# A nanobody against a Methylocaldum response regulator receiver protein

Target sequence: MCRILIVDDNASFRRSLKAFLSSEFARFGIAEAENGEAAMRIIDRSRPELIFMDIKLPDENGLALTRKIKEVYSPAVIILTSYDAIEYREAASACGADYFLSKDAASGAEISKLVQSCLTDSGS

Starting nanobody sequence: QVQLVESGGGLVQAGGSLRLSCAVSGRTRRIRFMGWFRQAPGKEREFVAGIFTVLGSTYVADSAKGRFTISRDNAKNSVYLQMDSLKPEDTALYYCAAARHGISGLYPRPEYYNYWGQGTQVTVSS

Predicted structure:
């Protein structure tokens, strides 16, 4: 069962993040999407509780996608991106994202704490 | 609906200490950041200190750095502001605030907070 979705067009990064999350949270199903269209197909099928969302996707803006997703249901969304400027943080707040992390600055410990918090509260 | 109730304000002499408390109740599951703001008469509301509820990272405004400490008791859903070495310039109405997002860099801005307490007065006499 997919509880976590990683949306990022960089296959190497997706694989690294998935491996890390699998080692920390062995029983959680983790799905991957390389673009917004693929992400929406997975969401329609499984409604993941936690989504890691990059801003730059090949087919659309990940912040706009976050807004669309939040209109349908209420997953936790962590923006995880190389684009770390105040304007992106402002837009992430406006689209309903729950957290914003820089790929360059985020630690594994921070990610683990956020995942733990987001999934332990997801019983409904 | 989230409710914030501040307590612990009062009159104190310069150089003294005071501890403010903010009790958080209601639907607190989505509260990602808690902050303290203050407003002196004729001035704009300004950020004092804040804390991420999950990560625990804290931030203190330059005017209070080294003197004020923010902490949180997750079990009680309470946030505290320990204020040491108080100065008359710290006299203000102190507000607790809560935000549904944990996005750093935005916490000094009052408009990014979703819930506010009614405030507790701190008066520091010279």
């Amino acid at each position: 069962m997919c509880r976590i979705l990683i949306v990022d067009d960089n296959a190497s990064f997706r694989r690294s993040l998935k491996a890390f999350l699998s080692s920390e949270f062995a029983r959680f199903g983790i799905a991957e999407a390389e673009n917004g269209e693929a992400a929406m197909r997975i969401i329609d099928r499984s409604r993941p509780e936690l989504i890691f969302m990059d801003i730059k996707l090949p087919d659309e803006n990940g912040l706009a996608l976050t807004r669309k997703i939040k209109e349908v249901y209420s997953p936790a969304v962590i923006i995880l991106t190389s684009y770390d400027a105040i304007e992106y943080r402002e837009a992430a707040s406006a689209c309903g994202a729950d957290y914003f992390l820089s790929k360059d600055a985020a630690s594994g410990a921070e990610i683990s704490k956020l995942v733990q918090s987001c999934l332990t509260d997801s019983g409904s | 609906q989230v409710q914030l109730v501040e307590s612990g304000g009062g009159l104190v002499q310069a150089g003294g200490s005071l501890r403010l408390s903010c009790a958080v109740s209601g639907r607190t599951r989505r509260i990602r950041f808690m902050g303290w703001f203050r407003q002196a008469p004729g001035k704009e509301r300004e950020f004092v200190a804040g804390i991420f509820t999950v990560l625990g990272s804290t931030y203190v405004a330059d005017s209070a750095k080294g003197r004020f400490t923010i902490s949180r008791d997750n079990a009680k859903n309470s946030v505290y502001l320990q204020m040491d070495s108080l100065k008359p310039e710290d006299t203000a109405l102190y507000y607790c605030a809560a935000a549904r997002h944990g996005i750093s860099g935005l916490y000094p801005r009052p408009e990014y907070y979703n819930y506010w307490g009614q405030g507790t007065q701190v008066t520091v006499s010279s």

The target is a response regulator receiver protein from Methylocaldum, possibly one domain of a longer chain. Residues are numbered sequentially along each chain, without an antibody numbering scheme. All structures here are models, and every effect on binding is a computed judgment of the modelled interface, not a measurement.

The site centers on target residues D98, Y99 and F100, where a loop runs into a strand. On one side lies a helix bearing I86, R89, E90, A92 and S93, and on the other a helix running from E110 to D121.

The starting nanobody covers the first helix with CDR3, notably I103, L106, R109 and Y112, and the second with V54 and L55 of CDR2. Between them, R30 and R32 of CDR1 form salt bridges with target D98. Each variant is made by swapping nanobody residues in the incumbent, the best design so far, and is compared with it.

## 1. R109->K

R109->K, in CDR3, is predicted to be beneficial and becomes the incumbent. Lysine keeps the salt bridge that arginine made with target E90, so an acidic partner still meets a positive charge. Elsewhere, nanobody R30 loses its salt bridge to target D98. These contacts do not explain the gain.

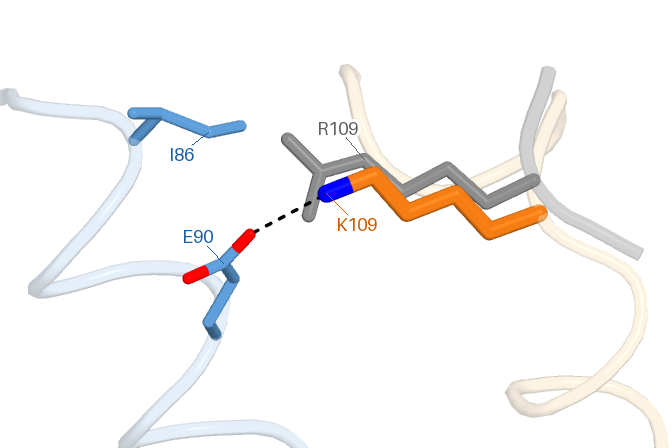
R109->K beside target I86 and E90, with the old side chain gray, the new one orange and target residues blue. In every panel, a dashed line is a polar contact in that particular model; some don't hold up in repeat predictions, and the text doesn't count them.

## 2. L106->Y

With L106->Y in CDR3, the design ranks far lower. Leucine rests against target R89 and E90, whose side chains offer nonpolar stems beneath their charged tips. With tyrosine, the nanobody can no longer be placed reliably, perhaps because a rigid ring fits this helix surface poorly.

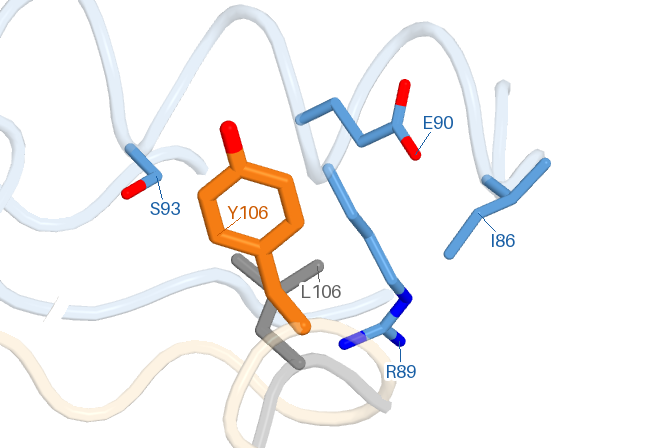
L106->Y with target I86, R89, E90 and S93.

## 3. V54->Y

V54->Y, in CDR2, gives a poorer predicted binder. Valine nestles among target K113, L114 and S117, whereas tyrosine keeps only S117. The ring seems too large to sit as closely against the helix. Nanobody H101 gains contact with target D98, while R32 loses its close packing there.

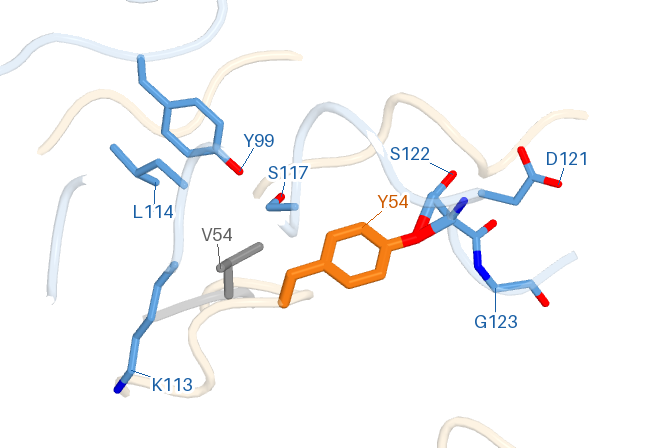
V54->Y with target Y99, K113, L114, S117 and D121.

## 4. Y112->K

Y112->K, in CDR3, is predicted to be strongly deleterious. Tyrosine lies against target S93, and the lysine variant has no dependable binding geometry. A flexible, charged chain may be unable to replace the ring's flat surface, either against the target or as a support for CDR3.

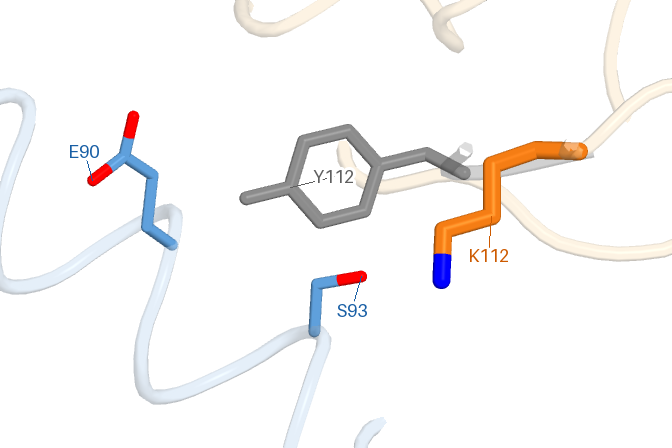
Y112->K near target E90 and S93.

## 5. R29->Y + R32->K + G105->L + L106->M

R29->Y + R32->K + G105->L + L106->M ranks far below the incumbent. In CDR1, R29 has no lasting target contact, but R32 lies against target D98 and Y99, forming a salt bridge with the former and a hydrogen bond with the latter. In CDR3, G105 grazes target I86 and L106 covers R89 and E90. The variant's placement is uncertain, and no single swap can be blamed.

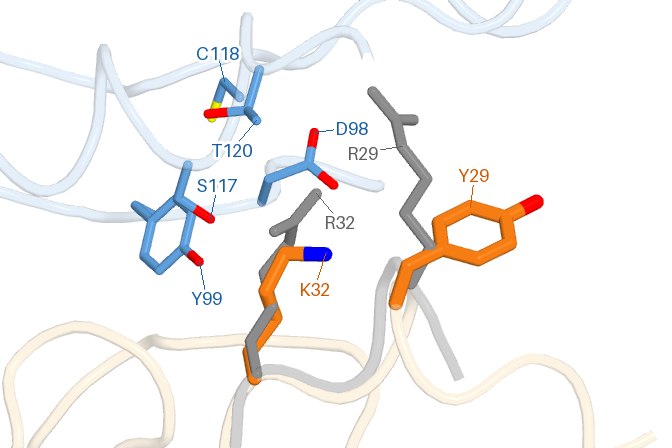
R32->K and R29->Y with target D98, Y99, S117 and C118.

## 6. R32->M

R32->M alone yields a much poorer predicted binder, with no well-defined position on the target. Methionine is long and flexible like arginine, but can supply neither the salt bridge to target D98 nor a comparable hydrogen bond to Y99. In this setting, a nonpolar chain of similar reach is apparently not enough.

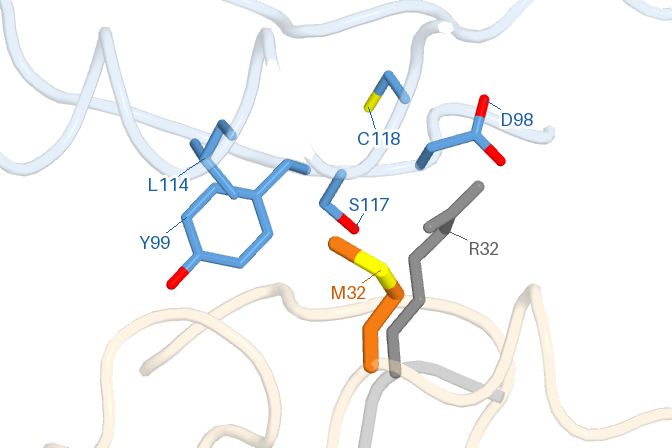
R32->M with target D98, Y99, L114, S117 and C118.

## 7. G105->A

G105->A, in CDR3, is predicted to be deleterious. Glycine only brushes target I86, and alanine extends this to an equally faint touch on R89. The contacts leave the loss unexplained, though the loop may need a backbone shape that glycine adopts more easily.

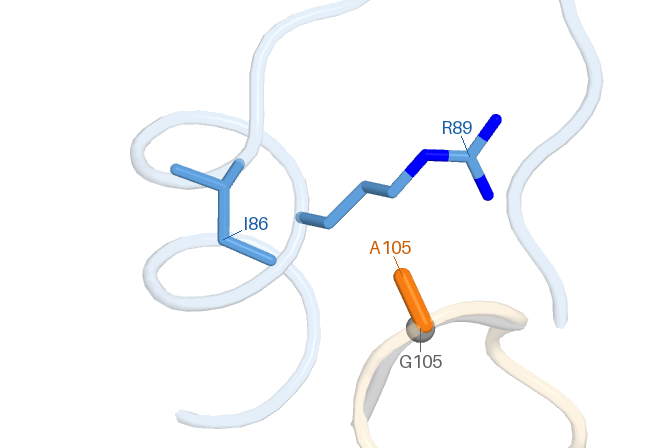
G105->A near target I86 and R89.

## 8. R32->F + L55->I + G105->A + L106->K

For R32->F + L55->I + G105->A + L106->K, the predicted effect is severely deleterious. Phenylalanine removes the charge facing target D98, and isoleucine reshapes the CDR2 side chain that meets target E110, K113 and L114. Lysine puts a charge near target R89 as well as E90. No reliable complex emerges. G105->A is already unfavorable alone, but the shares of the other swaps are unknown.

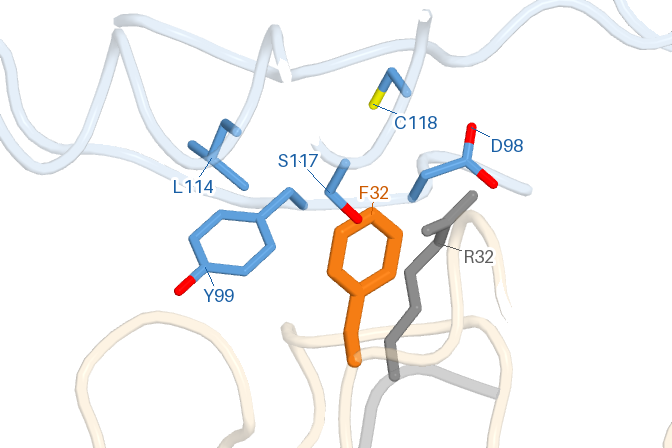
R32->F with target D98, Y99, L114, S117 and C118.

## 9. R30->K + R32->Y + R100->T + L106->W

R30->K + R32->Y + R100->T + L106->W ranks much lower. In the incumbent, R30 hydrogen-bonds to the backbone of target S74, while nanobody R100 in CDR3 has only marginal contact with target D98. The variant cannot be docked convincingly. Losing the R32 salt bridge and putting another ring at 106 are plausible causes, although the swaps cannot be separated.

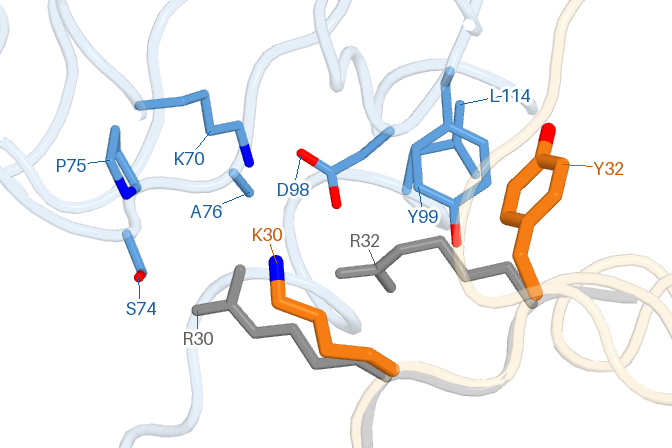
R32->Y and R30->K, laid onto the incumbent's pose, with target K70, S74, D98 and Y99.

## 10. R29->I + R30->Y + R32->F

R29->I + R30->Y + R32->F is a far poorer predicted binder. All three CDR1 arginines become neutral, removing the side chains that bond to the backbone of target S74 and to D98 and Y99. The model finds no convincing arrangement, possibly because a loop stripped of these charges poorly matches the acidic D98.

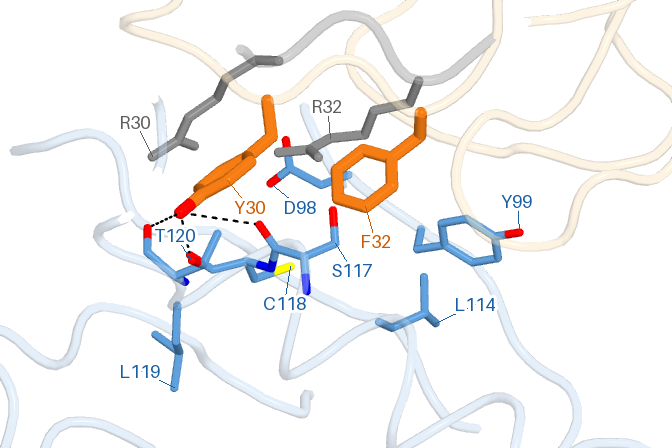
R32->F and R30->Y with target D98, Y99, L114, S117 and C118.

## 11. R32->W + F52->G + H101->Q

R32->W + F52->G + H101->Q ranks higher and takes over as incumbent. Tryptophan gives up the salt bridge to target D98 and instead lies against Y99, L114, S117 and C118, a largely nonpolar patch suited to a broad ring. In CDR3, histidine's glancing contacts give way to hydrogen bonds from Q101 to target S93 and to the backbone of S93 and A97.

Position 52 in CDR2 has no steady target contact before or after, though removing its ring might make room for tryptophan. Nanobody R29 now bonds to the backbone of target S117, V54 shifts from S117 toward Y99, and L55 leaves K113 and L114. The gain belongs to the set as a whole, but it shows that a charge at 32 is not indispensable.

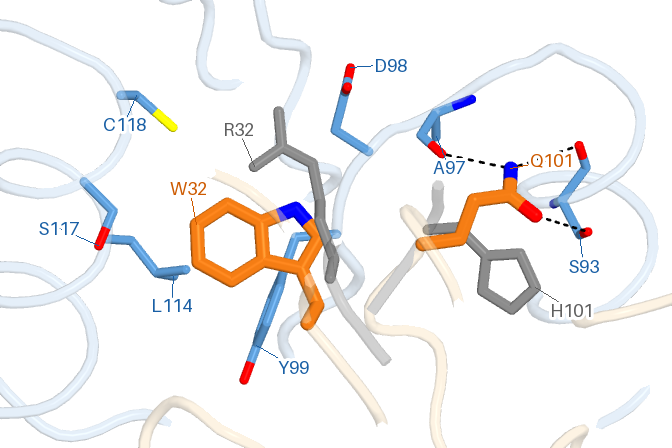
R32->W and H101->Q with target S93, A97, D98, Y99, L114 and C118.

## 12. V54->I + I103->T + G105->A + L106->A

V54->I + I103->T + G105->A + L106->A is predicted to be highly deleterious. Nanobody I103 sits among target R89, A92, S93 and F100, and L106 leans on E90. Threonine and alanine offer less nonpolar surface there, which may be why the variant lacks a settled position. The added bulk at 54 and the lost glycine could also contribute.

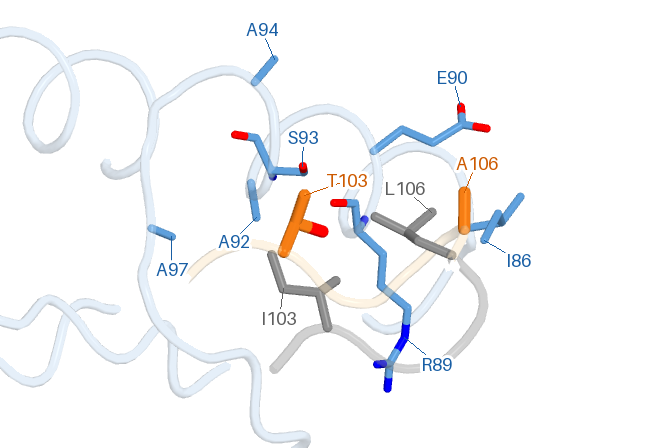
I103->T and L106->A, laid onto the incumbent's pose, with target R89, E90, A92 and S93.

## 13. G102->N

G102->N, in CDR3, ranks lower than the incumbent. Asparagine preserves glycine's backbone hydrogen bonds to target D98 and F100, and adds both packing and a hydrogen bond with Y99. Nanobody R30 gains bonds to the backbone of target S74 and P75, and W32 reaches D98, but S104 loses a hydrogen bond to target R89. The added contacts bring no predicted benefit, and the cause of the decline is unclear.

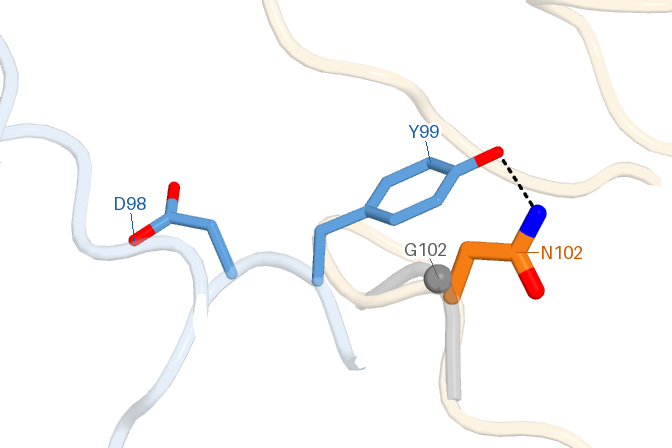
G102->N with target D98 and Y99.

## 14. R30->I + V54->Y + Q101->N + S104->W

With R30->I + V54->Y + Q101->N + S104->W, predicted binding is much poorer and the complex is ill defined. Isoleucine cannot keep the salt bridge that R30 makes to target D98 in this incumbent. Asparagine shortens the reach toward target S93 and A97, and tryptophan replaces a small CDR3 residue bonded to target R89. Tyrosine at 54 was unfavorable in an earlier background, but need not be the sole cause.

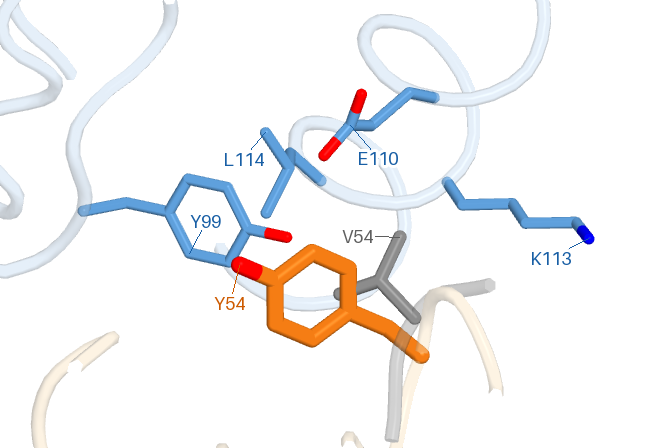
V54->Y, laid onto the incumbent's pose, with target Y99, E110, K113 and L114.

## 15. W32->R + G102->N + S104->Q + N114->D

W32->R + G102->N + S104->Q + N114->D is a better predicted binder and is carried forward. The restored arginine regains its salt bridge to target D98 and hydrogen bond to Y99. N102 rests against Y99 and keeps the backbone bond to D98, though not to F100. Q104 retains the backbone-mediated bond to target R89, while nanobody position 114 in CDR3 stays without steady contact. Nanobody V54 returns to target S117, and L55 to K113.

Asparagine at 102, deleterious when added alone, is thus part of a favorable set. It may suit R32 better than W32 as a neighbor at target Y99, but no variant isolates that effect.

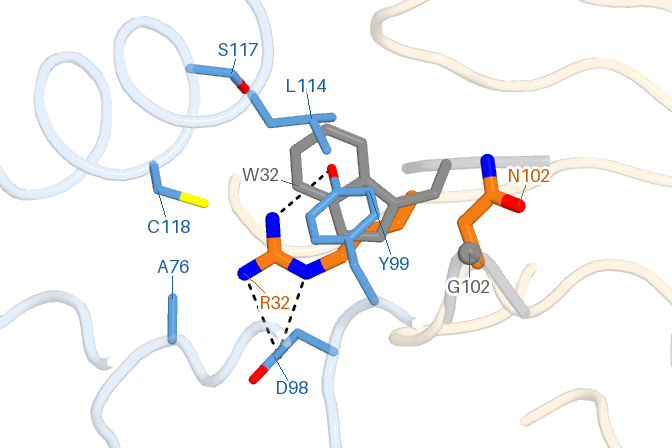
W32->R and G102->N with target D98, Y99, L114, S117 and C118.

## 16. R29->L + R30->P + R32->K

R29->L + R30->P + R32->K falls far lower in the ranking. Leucine loses R29's contact with target D121, and proline loses R30's hydrogen bond to the backbone of target S74. Lysine still lies against target D98 and Y99 and keeps the salt bridge, but lacks the hydrogen bond to Y99. That salt bridge alone appears insufficient, and proline may also distort CDR1.

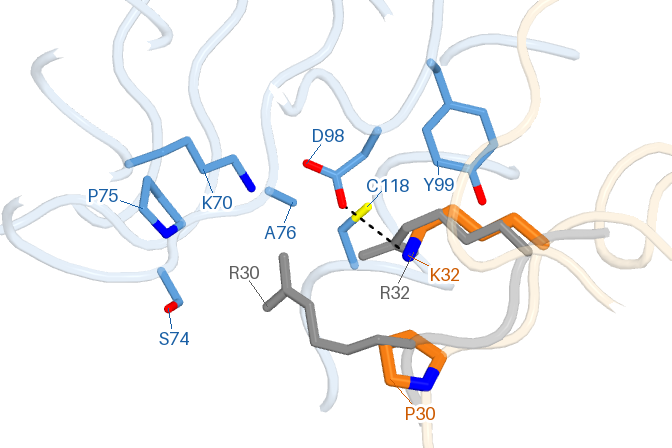
R32->K and R30->P with target K70, S74, D98 and Y99.

## 17. R29->Y + R30->I + V54->M + Q101->N

R29->Y + R30->I + V54->M + Q101->N is predicted to be strongly deleterious. Positions 29 and 30 disengage from target D121 and S74, and relieving R30's like-charge proximity to target K70 does not rescue the design. Methionine keeps target S117 but loses K113 and L114, as tyrosine did. The shorter N101 still bonds to target S93 and the A97 backbone, but misses the S93 backbone. Nanobody R32 also loses its bond to target Y99, so the cost may be spread across all three loops.

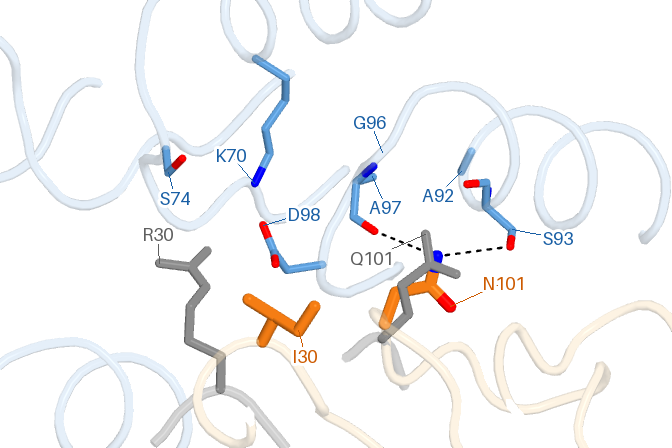
Q101->N and R30->I with target K70, S74, S93, A97 and D98.

## 18. R30->Q + Q101->V + N102->H + I103->N

R30->Q + Q101->V + N102->H + I103->N makes a far poorer predicted binder, whose position on the target is unresolved. Valine cannot make glutamine's side-chain hydrogen bonds to target S93 and A97, while asparagine puts a polar group where isoleucine meets target A92, Y99 and F100. This reversal of polarity is a plausible cause, though the swaps at 30 and 102 may add to it.

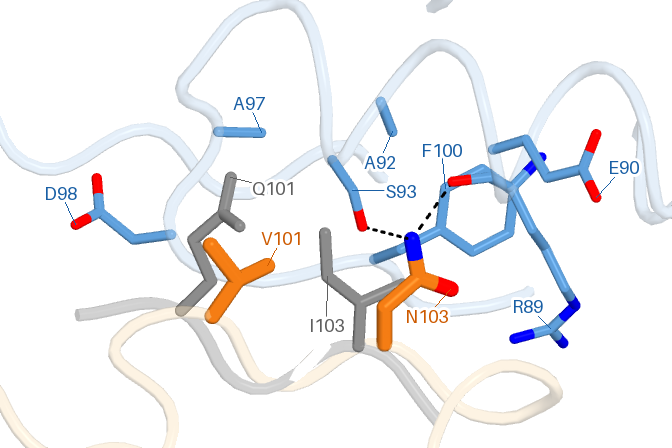
I103->N and Q101->V with target R89, A92, S93, A97 and F100.

## The resulting design

The best design is variant 15: QVQLVESGGGLVQAGGSLRLSCAVSGRTRRIRFMGWFRQAPGKEREFVAGIGTVLGSTYVADSAKGRFTISRDNAKNSVYLQMDSLKPEDTALYYCAAARQNIQGLYPKPEYYDYWGQGTQVTVSS

It differs from the start by F52->G + H101->Q + G102->N + S104->Q + R109->K + N114->D. It ranks far higher than the starting nanobody, and its interface is modelled with confidence.

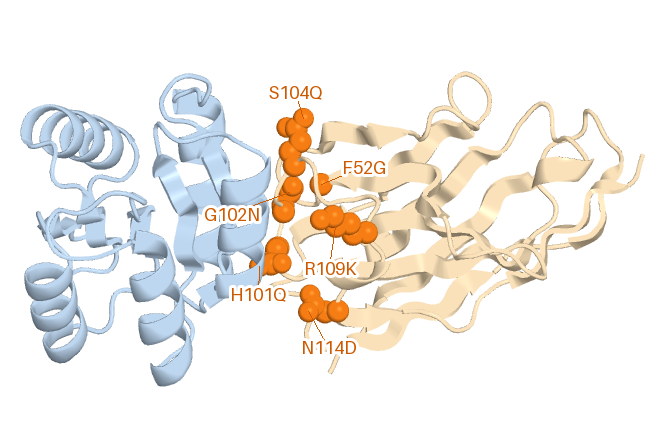
The whole final complex, with the target pale blue, the nanobody pale orange and the side chains that differ from the start as orange spheres.

## What this target wants from a binder

At the center, the predictions favor arginine at nanobody position 32, engaging both target D98 and Y99, and a backbone hydrogen bond from position 102 to D98. Tryptophan offers another way to fill position 32, seen only alongside G52 and Q101. The choice of glycine or asparagine at 102 appears to depend on its neighbors.

Along the target helix from I86 to S93, they favor a polar side chain long enough to reach the backbone at nanobody 101, such as glutamine, and aliphatic residues at 103 and 106. Glycine at 105, lysine at 109 opposite target E90, and tyrosine at 112 against target S93 complete this face. On the other helix, compact V54 and L55 suit the surface around target K113. Arginines at nanobody 29 and 30 also appear worth keeping, although they were only changed in combinations.

The clearest swaps to avoid, each predicted to be deleterious alone, are methionine at 32, tyrosine at 54 or 106, alanine at 105 and lysine at 112. Combinations that strip several charges from CDR1 or make 103 polar are also disfavored.